The target was a DUF6572 domain-containing protein from Xanthomonadaceae.

Target sequence: MSEFDLDNKHPIPDLGVIDVNSVKKDAGAELHIVIATPLQADERSLERLIRKIEAYLGYIQSDEYSRQCGTPSASTTRIVVDIHPESDRMAFELLSRSRDWVTDNGATLVVAPLDLTPLQ

Starting antibody Fv, numbered sequentially along each chain: VH: QVHLVQSGSELKKPGASVKVSCKASGYNITRSLLKWVRQAPGQGLEWMGWILPKFDLPAYAQGFTGRFVFSLDTSVDTAFLEISSLKTEDTGIYYCATRPPDPGSGGLFAFDGKEVWGRGTLVTVSS VL: QSVLTQPPSASGTPGQSVNISCSGSSSLIANQDVYWYQQLPGTAPKLLIYRDDKRASGVPDRFSGSKSDTSASLAISGLRSEDEADYYCATDFDSDNPGLFGGGTKLTVL

Here is the predicted structure of the unmutated complex.
């Protein structure tokens, strides 16, 4: 594990984990990428986002995933990016351009800006 | 060995256009972000912006959003910088730079402590 | 707008140490990664320091970086004649500027 893979101060702190793995009853699995602080458009941040998505795609092709969730497909597996709404516009553009890549690898990419309003 | 090979010097008149090439060898250009830098004669370095070749996604620094276009031909691992409506103040050396995939990781991950630069392309604009 | 300020020149004698400063707002220095580049005469820039204080591949340990809230510093110990070059600090910048260079410092080794 290189220092590039783990950086606790970065909005994408750990490239080696699935941040949240949620199995939906009758709707397949959701794998969340959680970006809780604003992601900038510097080179390192954009590369970490790409590598995070690659890691998720690698996991859905693994024997471990297959044992838990069955064969991945765009209809049964979602990669949900829960992203801070103040993230750079280029991060959102990168995610938009990633949809075909994710679909070609057996999942659906969903971009979900975090709701920062306080709960009652 | 990773190299960025840039096209040769250009001598142009104001109003013309120029297209500078930057050919990646030793890695697939879609595997890393590629940056463009300008240096006017006797002056410092300026980031012009970058292109993320995997997604054909350019970003331009302030001041470079008009006459400057980054593009690609990934079939030959080549990035391009095109400057239109050339002005004399466009005279300078234009560099491309990247952080290529780290061979120690099997080529999967960039090592941000290794950066490769082209040798630069001199563009001279004079009447 | 946003600016990284470096002294235009610095000098030292062989074997001594020199520091090259880079000043800016806390949003540029404290909150961003700082990079240092060396440009030898007639050549492309070379990355020396990345992410504030880490030496790039092949860079001797006599080059080091540090920073505080509004200032970054490149230290060069054991000066050699081949260290005579221009030195630039750089940071990643916000959404409208994907990178920023300081104005550069010309180091003369006397």

All structures and effects reported here came from a structural model and should be read as plausible predictions that were not checked by experiment.

Heavy-chain L52K + light-chain S95D was predicted to be strongly deleterious relative to the starting design, which served as the baseline. Heavy-chain L52, in CDR-H2, had rested against target I50 and L94, while light-chain S95, in CDR-L3, had only grazed target D88 and R89. The variant could not be placed reliably on the target, so its contacts were unknown. A lysine among aliphatic side chains would be costly to desolvate, and an aspartate near target D88 might be repelled, but the two effects could not be separated.

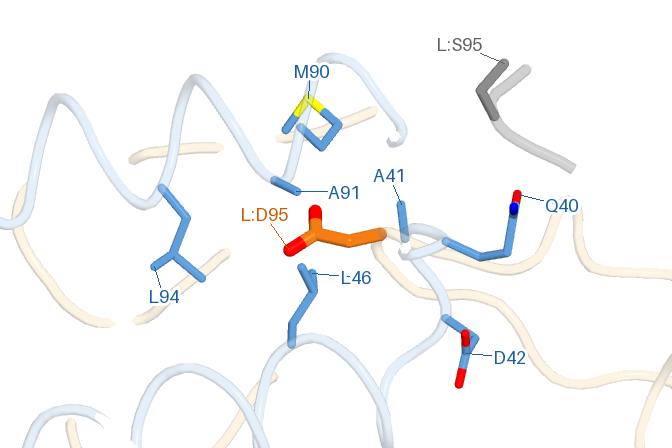
Light-chain S95D laid onto the baseline pose near target A41, D42, L46 and M90, with the old side chain in gray, the new one in orange and target residues in blue. Here and below, any dashes link polar atoms that lie close in one sampled model; a bond that most other predictions lack is treated as absent in the text.

Heavy-chain F55D + light-chain K54L gave a large predicted loss. In the baseline, the ring of heavy-chain F55 (CDR-H2) lay against a largely nonpolar helical patch formed by target I50, L94, R97, S98 and W101, and its backbone hydrogen-bonded to target R97. Light-chain K54 (CDR-L2) had only marginal contact with target E3. No dependable pose emerged for the variant. Exchanging a large aromatic group for a small carboxylate was the likelier cause, although the light-chain substitution could have contributed.

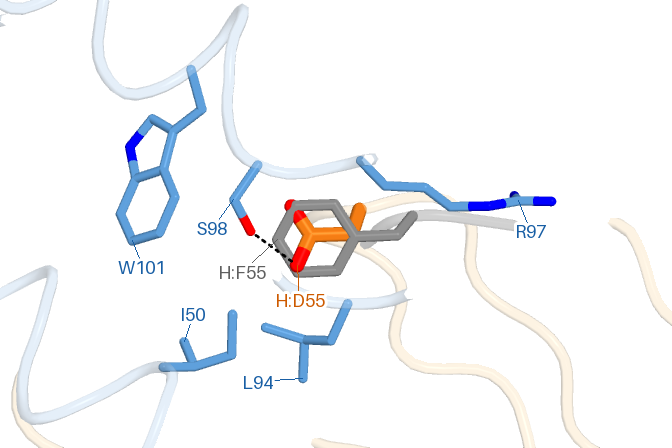
Heavy-chain F55D with target I50, L94, R97, S98 and W101.

With heavy-chain L52F + F55K, computed binding went down sharply. Both original side chains had touched target I50 and L94, and the model found no convincing arrangement once they were replaced. Phenylalanine kept position 52 hydrophobic but may have been too bulky, while lysine at position 55 removed the ring and would have brought a positive charge toward target R97. Neither substitution could be blamed individually.

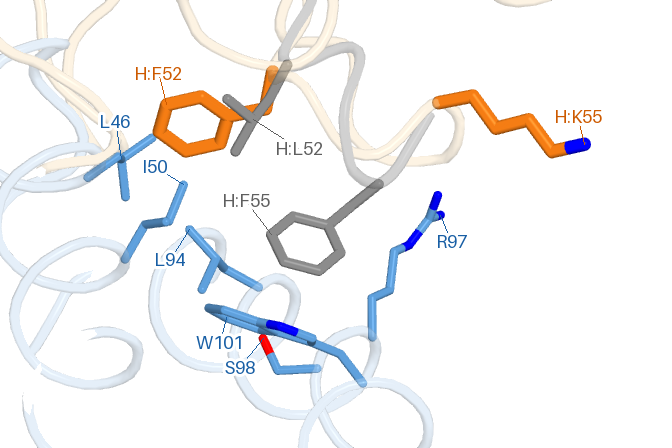
Heavy-chain L52F + F55K laid onto the baseline pose, with target L46, I50, L94, R97, S98 and W101.

Heavy-chain F55S was expected to be a much weaker binder. The baseline contacts from target I50 across to W101 gave way to an unresolved binding mode. This substitution isolated position 55, and because serine is small and uncharged, the result suggested that losing the large nonpolar side chain was damaging enough without any added charge.

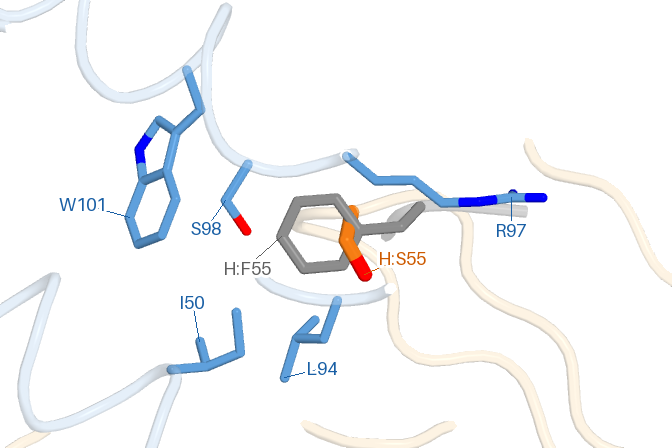
Heavy-chain F55S with target I50, L94, R97, S98 and W101.

Heavy-chain F55E produced a large predicted loss, and the complex could not be modelled with confidence. Glutamate could in principle have paired with target R97, but it could not reproduce the broad contact of phenylalanine with target I50, L94 and W101. The site appeared to favor nonpolar surface over charge complementarity.

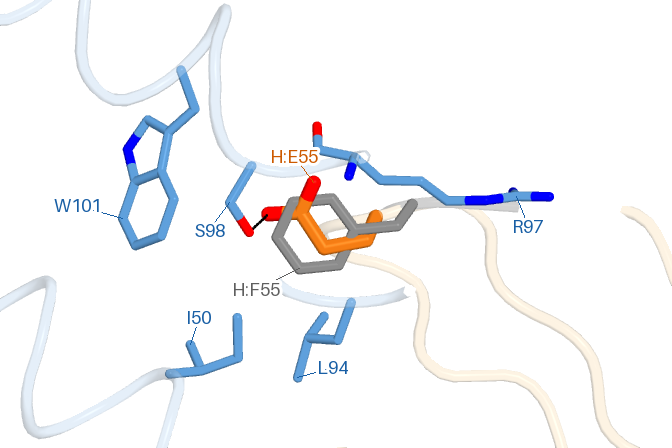
Heavy-chain F55E with target I50, L94, R97, S98 and W101.

Heavy-chain S32E was predicted to be deleterious. The original serine, in CDR-H1, had made slight contact with target E47, and the glutamate placed a second negative charge beside that helical residue. Repulsion between the carboxylates probably accounted for the loss. A salt bridge appeared elsewhere, between light-chain K54 and target E3, but evidently did not compensate.

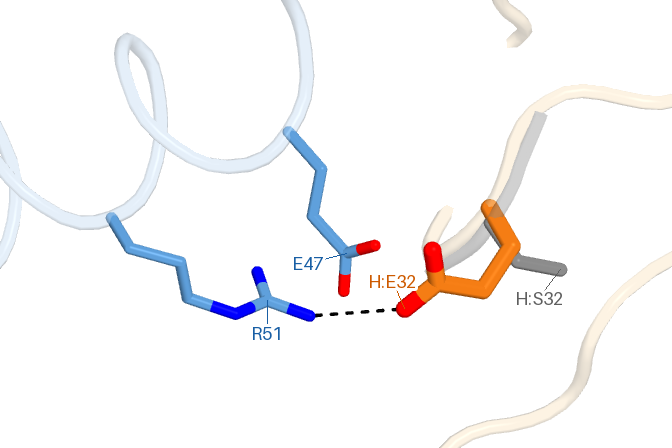
Heavy-chain S32E with target E47 and R51.

Heavy-chain R99D + F109L was predicted to be neutral, and the baseline was retained. Of these CDR-H3 residues, R99 had formed a salt bridge with target E43, whereas the aspartate made no persistent contact. The leucine at position 109 preserved the packing of phenylalanine against target R51. The contacts did not explain why losing the salt bridge cost so little, although heavy-chain K35 had also paired with target E43 in the baseline and may have provided some redundancy.

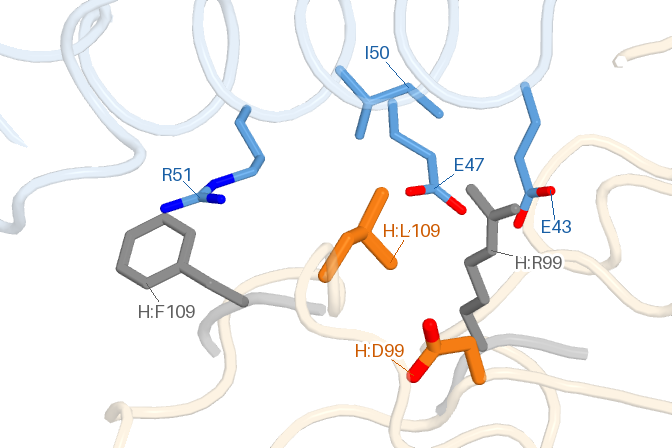
Heavy-chain R99D + F109L with target E43, E47, I50 and R51.

For heavy-chain L57R, computed binding went down steeply. This CDR-H2 leucine had nestled against M90, E93, L94 and R97 along one target helix, and the arginine variant yielded no trustworthy pose. Although target E93 offered a possible ionic partner, the long, charged side chain was probably a poor match for target M90 and L94 and may have been repelled by target R97.

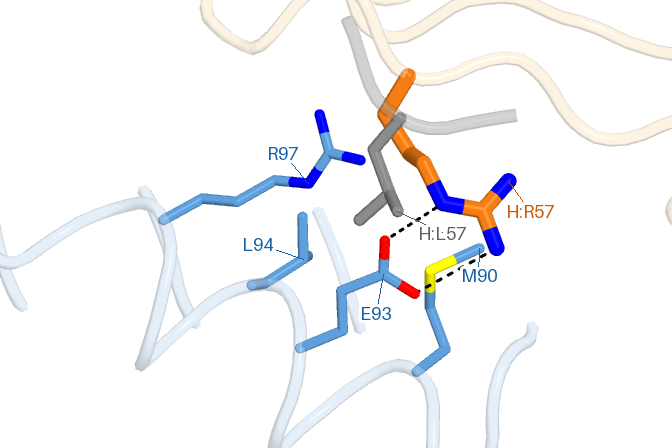
Heavy-chain L57R with target M90, E93, L94 and R97.

Heavy-chain L33E was predicted to be strongly deleterious. The CDR-H1 leucine had lain against target E43, and its replacement left the position of the antibody uncertain. A glutamate here would have exchanged nonpolar contact for a negative charge close to target E43 and E47. As with heavy-chain S32E, the inference was that this acidic helix face disfavored carboxylates in CDR-H1.

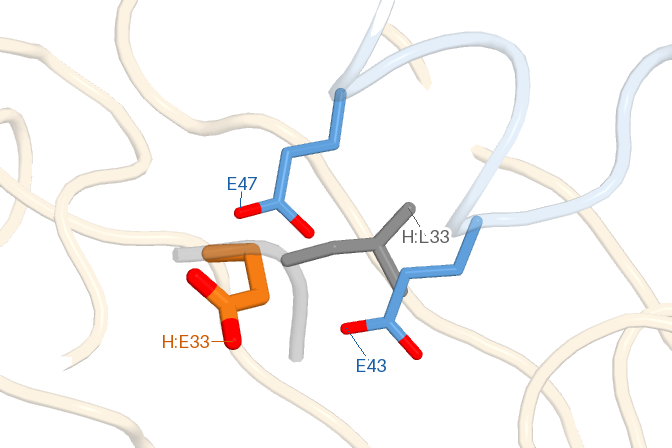
Heavy-chain L33E with target E43 and E47.

Heavy-chain A110R gave a predicted gain and became the baseline. The CDR-H3 alanine had made no lasting contact with the target. The arginine lay near target R51, a pairing of positive charges that did not itself explain the improvement. However, heavy-chain L108 now packed against target E54, suggesting that the substitution acted indirectly by changing how CDR-H3 settled onto the helix.

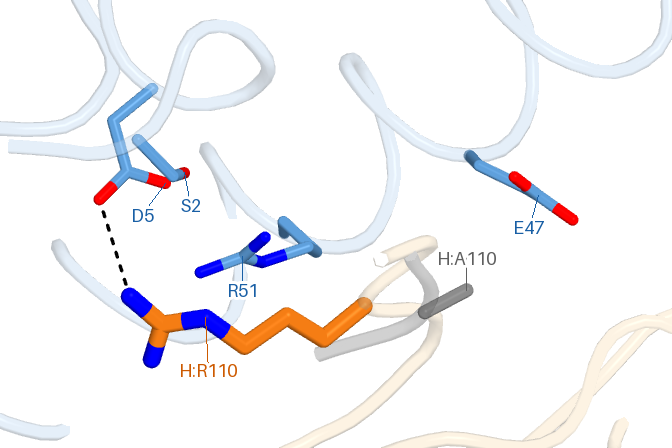
Heavy-chain A110R with target S2, D5, E47 and R51.

Heavy-chain L108I + D112T left computed binding essentially unchanged from the new baseline and was not carried forward. In CDR-H3, L108 had made backbone hydrogen bonds to target R51 and E54 and had packed against target E54 and W101. The isoleucine lacked those hydrogen bonds and touched target I50 and E54, while position 112 stayed clear of the target with either residue. Elsewhere, a hydrogen bond from light-chain S95 to target D88 disappeared, as did the unfavorable proximity of light-chain D96 to the same aspartate. These changes may have roughly cancelled.

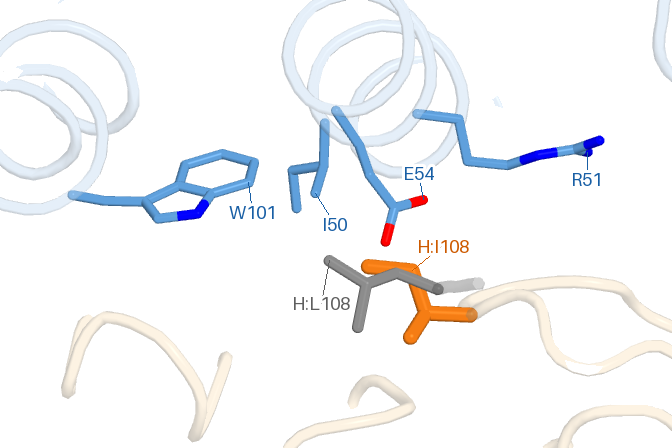
Heavy-chain L108I with target I50, R51, E54 and W101.

Heavy-chain F55D + light-chain D94N was expected to be a far weaker binder than the baseline. The heavy-chain substitution again removed the ring from the patch around target I50, L94 and W101. Light-chain D94, in CDR-L3, had touched target A41 and sat near the negative charge of target D88. No reliable complex was obtained. Given the single substitutions at heavy-chain position 55, loss of the phenylalanine was a sufficient explanation, and little could be learned about the asparagine.

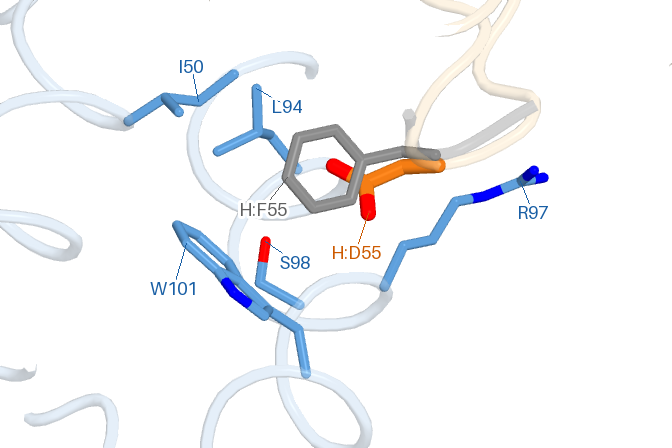
Heavy-chain F55D with target I50, L94, R97, S98 and W101.

Heavy-chain G107D + light-chain D94N was predicted to be beneficial, and both substitutions joined heavy-chain A110R in the baseline. The CDR-H3 glycine had only brushed target E54, whereas the aspartate lay against target R51 and formed a salt bridge with it. In CDR-L3, the asparagine kept only light contact with target A41 and D88 but removed the negative charge near the latter. Light-chain F93 also gained a backbone-to-backbone hydrogen bond with target D42. Both the new ion pair and the relief of repulsion were plausible contributors, and their shares could not be assigned.

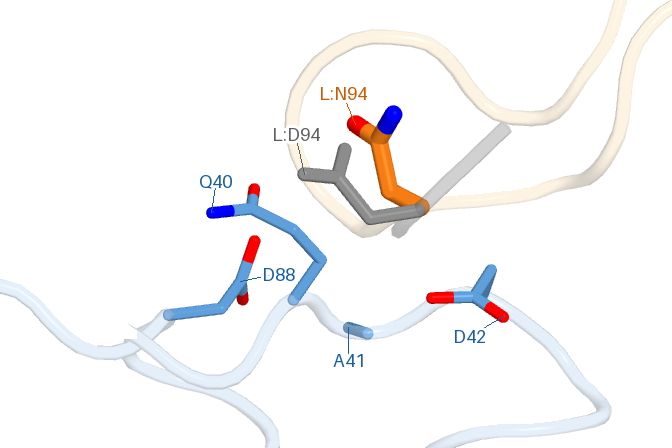
Light-chain D94N with target Q40, A41, D42 and D88.

Light-chain Q32F + D96E brought neither a predicted gain nor a predicted loss, so the baseline stood. Neither position 32 (CDR-L1) nor position 96 (CDR-L3) engaged the target consistently, before or after substitution. Light-chain D96 had formed a salt bridge with target R89 in the starting design, but this was already absent from the current baseline, and the longer glutamate did not restore it.

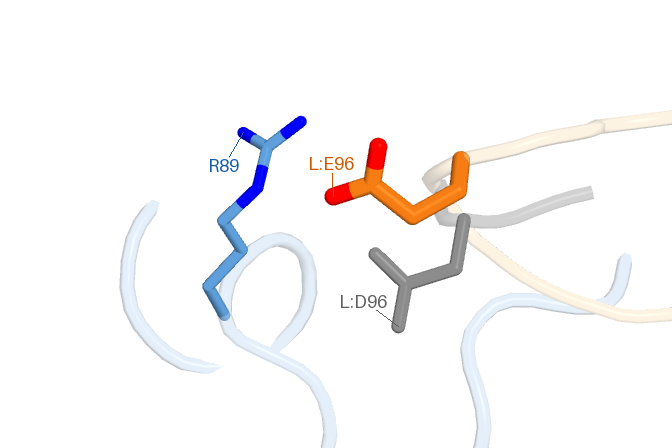
Light-chain D96E with target R89.

Computed binding went down with heavy-chain D107Y + F109L. The tyrosine still lay against target R51 but could not maintain the salt bridge. Heavy-chain F109 had by now spanned target E47, I50 and R51, of which the leucine reached only E47, and heavy-chain L108 lost its contact with target W101. F109L had been tolerated earlier alongside R99D, which pointed toward the lost ion pair as a cause. However, the phenylalanine made broader contacts in this baseline, so both substitutions may have mattered.

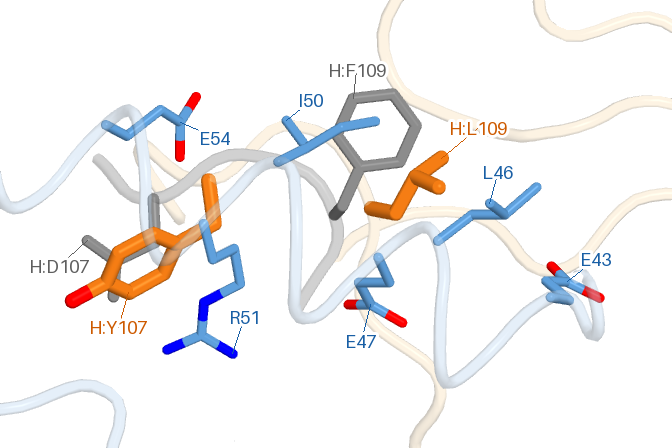
Heavy-chain D107Y + F109L with target E43, E47, I50, R51 and E54.

Heavy-chain F109R + light-chain F93W resulted in a predicted loss. The arginine gave up the packing against target E47, I50 and R51 and made only glancing contact with target S2, D5 and R51. The CDR-L3 tryptophan lay against target A41 and D42 but lacked the earlier backbone hydrogen bond to D42. Heavy-chain L108 lost its hydrogen bond to target E54 and its contact with target W101, and light-chain R51 lost a salt bridge with target D7. A salt bridge from heavy-chain R31 to target E54 and contact between heavy-chain R110 and target F4 were gained. The pattern suggested that CDR-H3 had shifted on the helix, although neither substitution was tested alone.

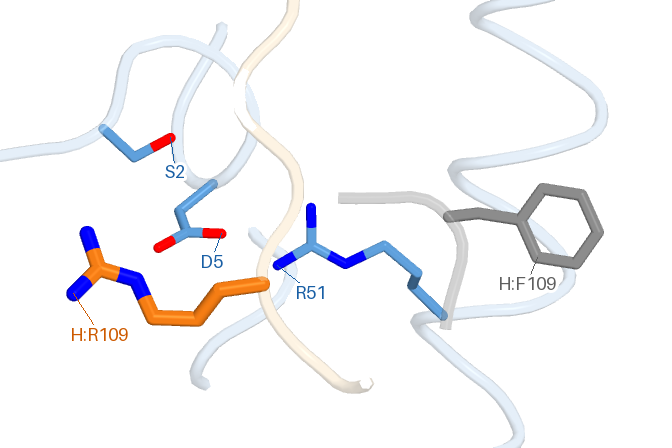
Heavy-chain F109R with target S2, D5 and R51, with the baseline binder laid onto the new pose.

The best design overall carried heavy-chain G107D + A110R and light-chain D94N. It was expected to be a much stronger binder than the starting design, and its interface was modelled with moderate confidence.

Final sequence: VH: QVHLVQSGSELKKPGASVKVSCKASGYNITRSLLKWVRQAPGQGLEWMGWILPKFDLPAYAQGFTGRFVFSLDTSVDTAFLEISSLKTEDTGIYYCATRPPDPGSGDLFRFDGKEVWGRGTLVTVSS VL: QSVLTQPPSASGTPGQSVNISCSGSSSLIANQDVYWYQQLPGTAPKLLIYRDDKRASGVPDRFSGSKSDTSASLAISGLRSEDEADYYCATDFNSDNPGLFGGGTKLTVL

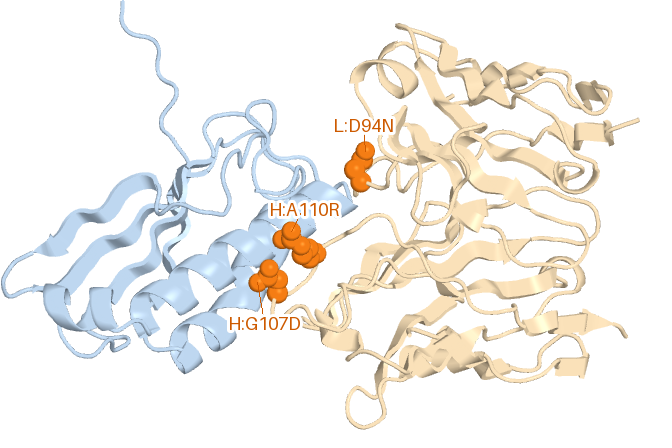
The whole final complex, with the target in pale blue, the binder in pale orange and side chains that differ from the start as orange spheres.

Taken together, the predictions favored a binder that covered the helical patch around target I50, M90, L94, R97 and W101 with nonpolar CDR-H2 side chains. Heavy-chain F55 and L57 appeared central, supported by heavy-chain W50 against target L46 and M90, and the polar or charged replacements tried at positions 55 and 57 all gave large predicted losses. Heavy-chain L52 was changed only in pairs, both strongly deleterious in the model, so leucine remained the safer choice.

Around this core, the predictions favored keeping carboxylates out of heavy-chain positions 32 and 33, which faced target E47 and E43. Heavy-chain K35 and R99 paired with target E43, though R99 appeared dispensable in the one combination tried. In CDR-H3, the preferred arrangement was an aspartate at 107 facing target R51, hydrophobic residues at 108 and 109, and an arginine at 110 whose benefit seemed indirect. In the light chain, R51 and K54 met the acidic target residues E3 and D7, and a neutral residue at position 94 appeared to suit the neighborhood of target D88, although its effect was never isolated.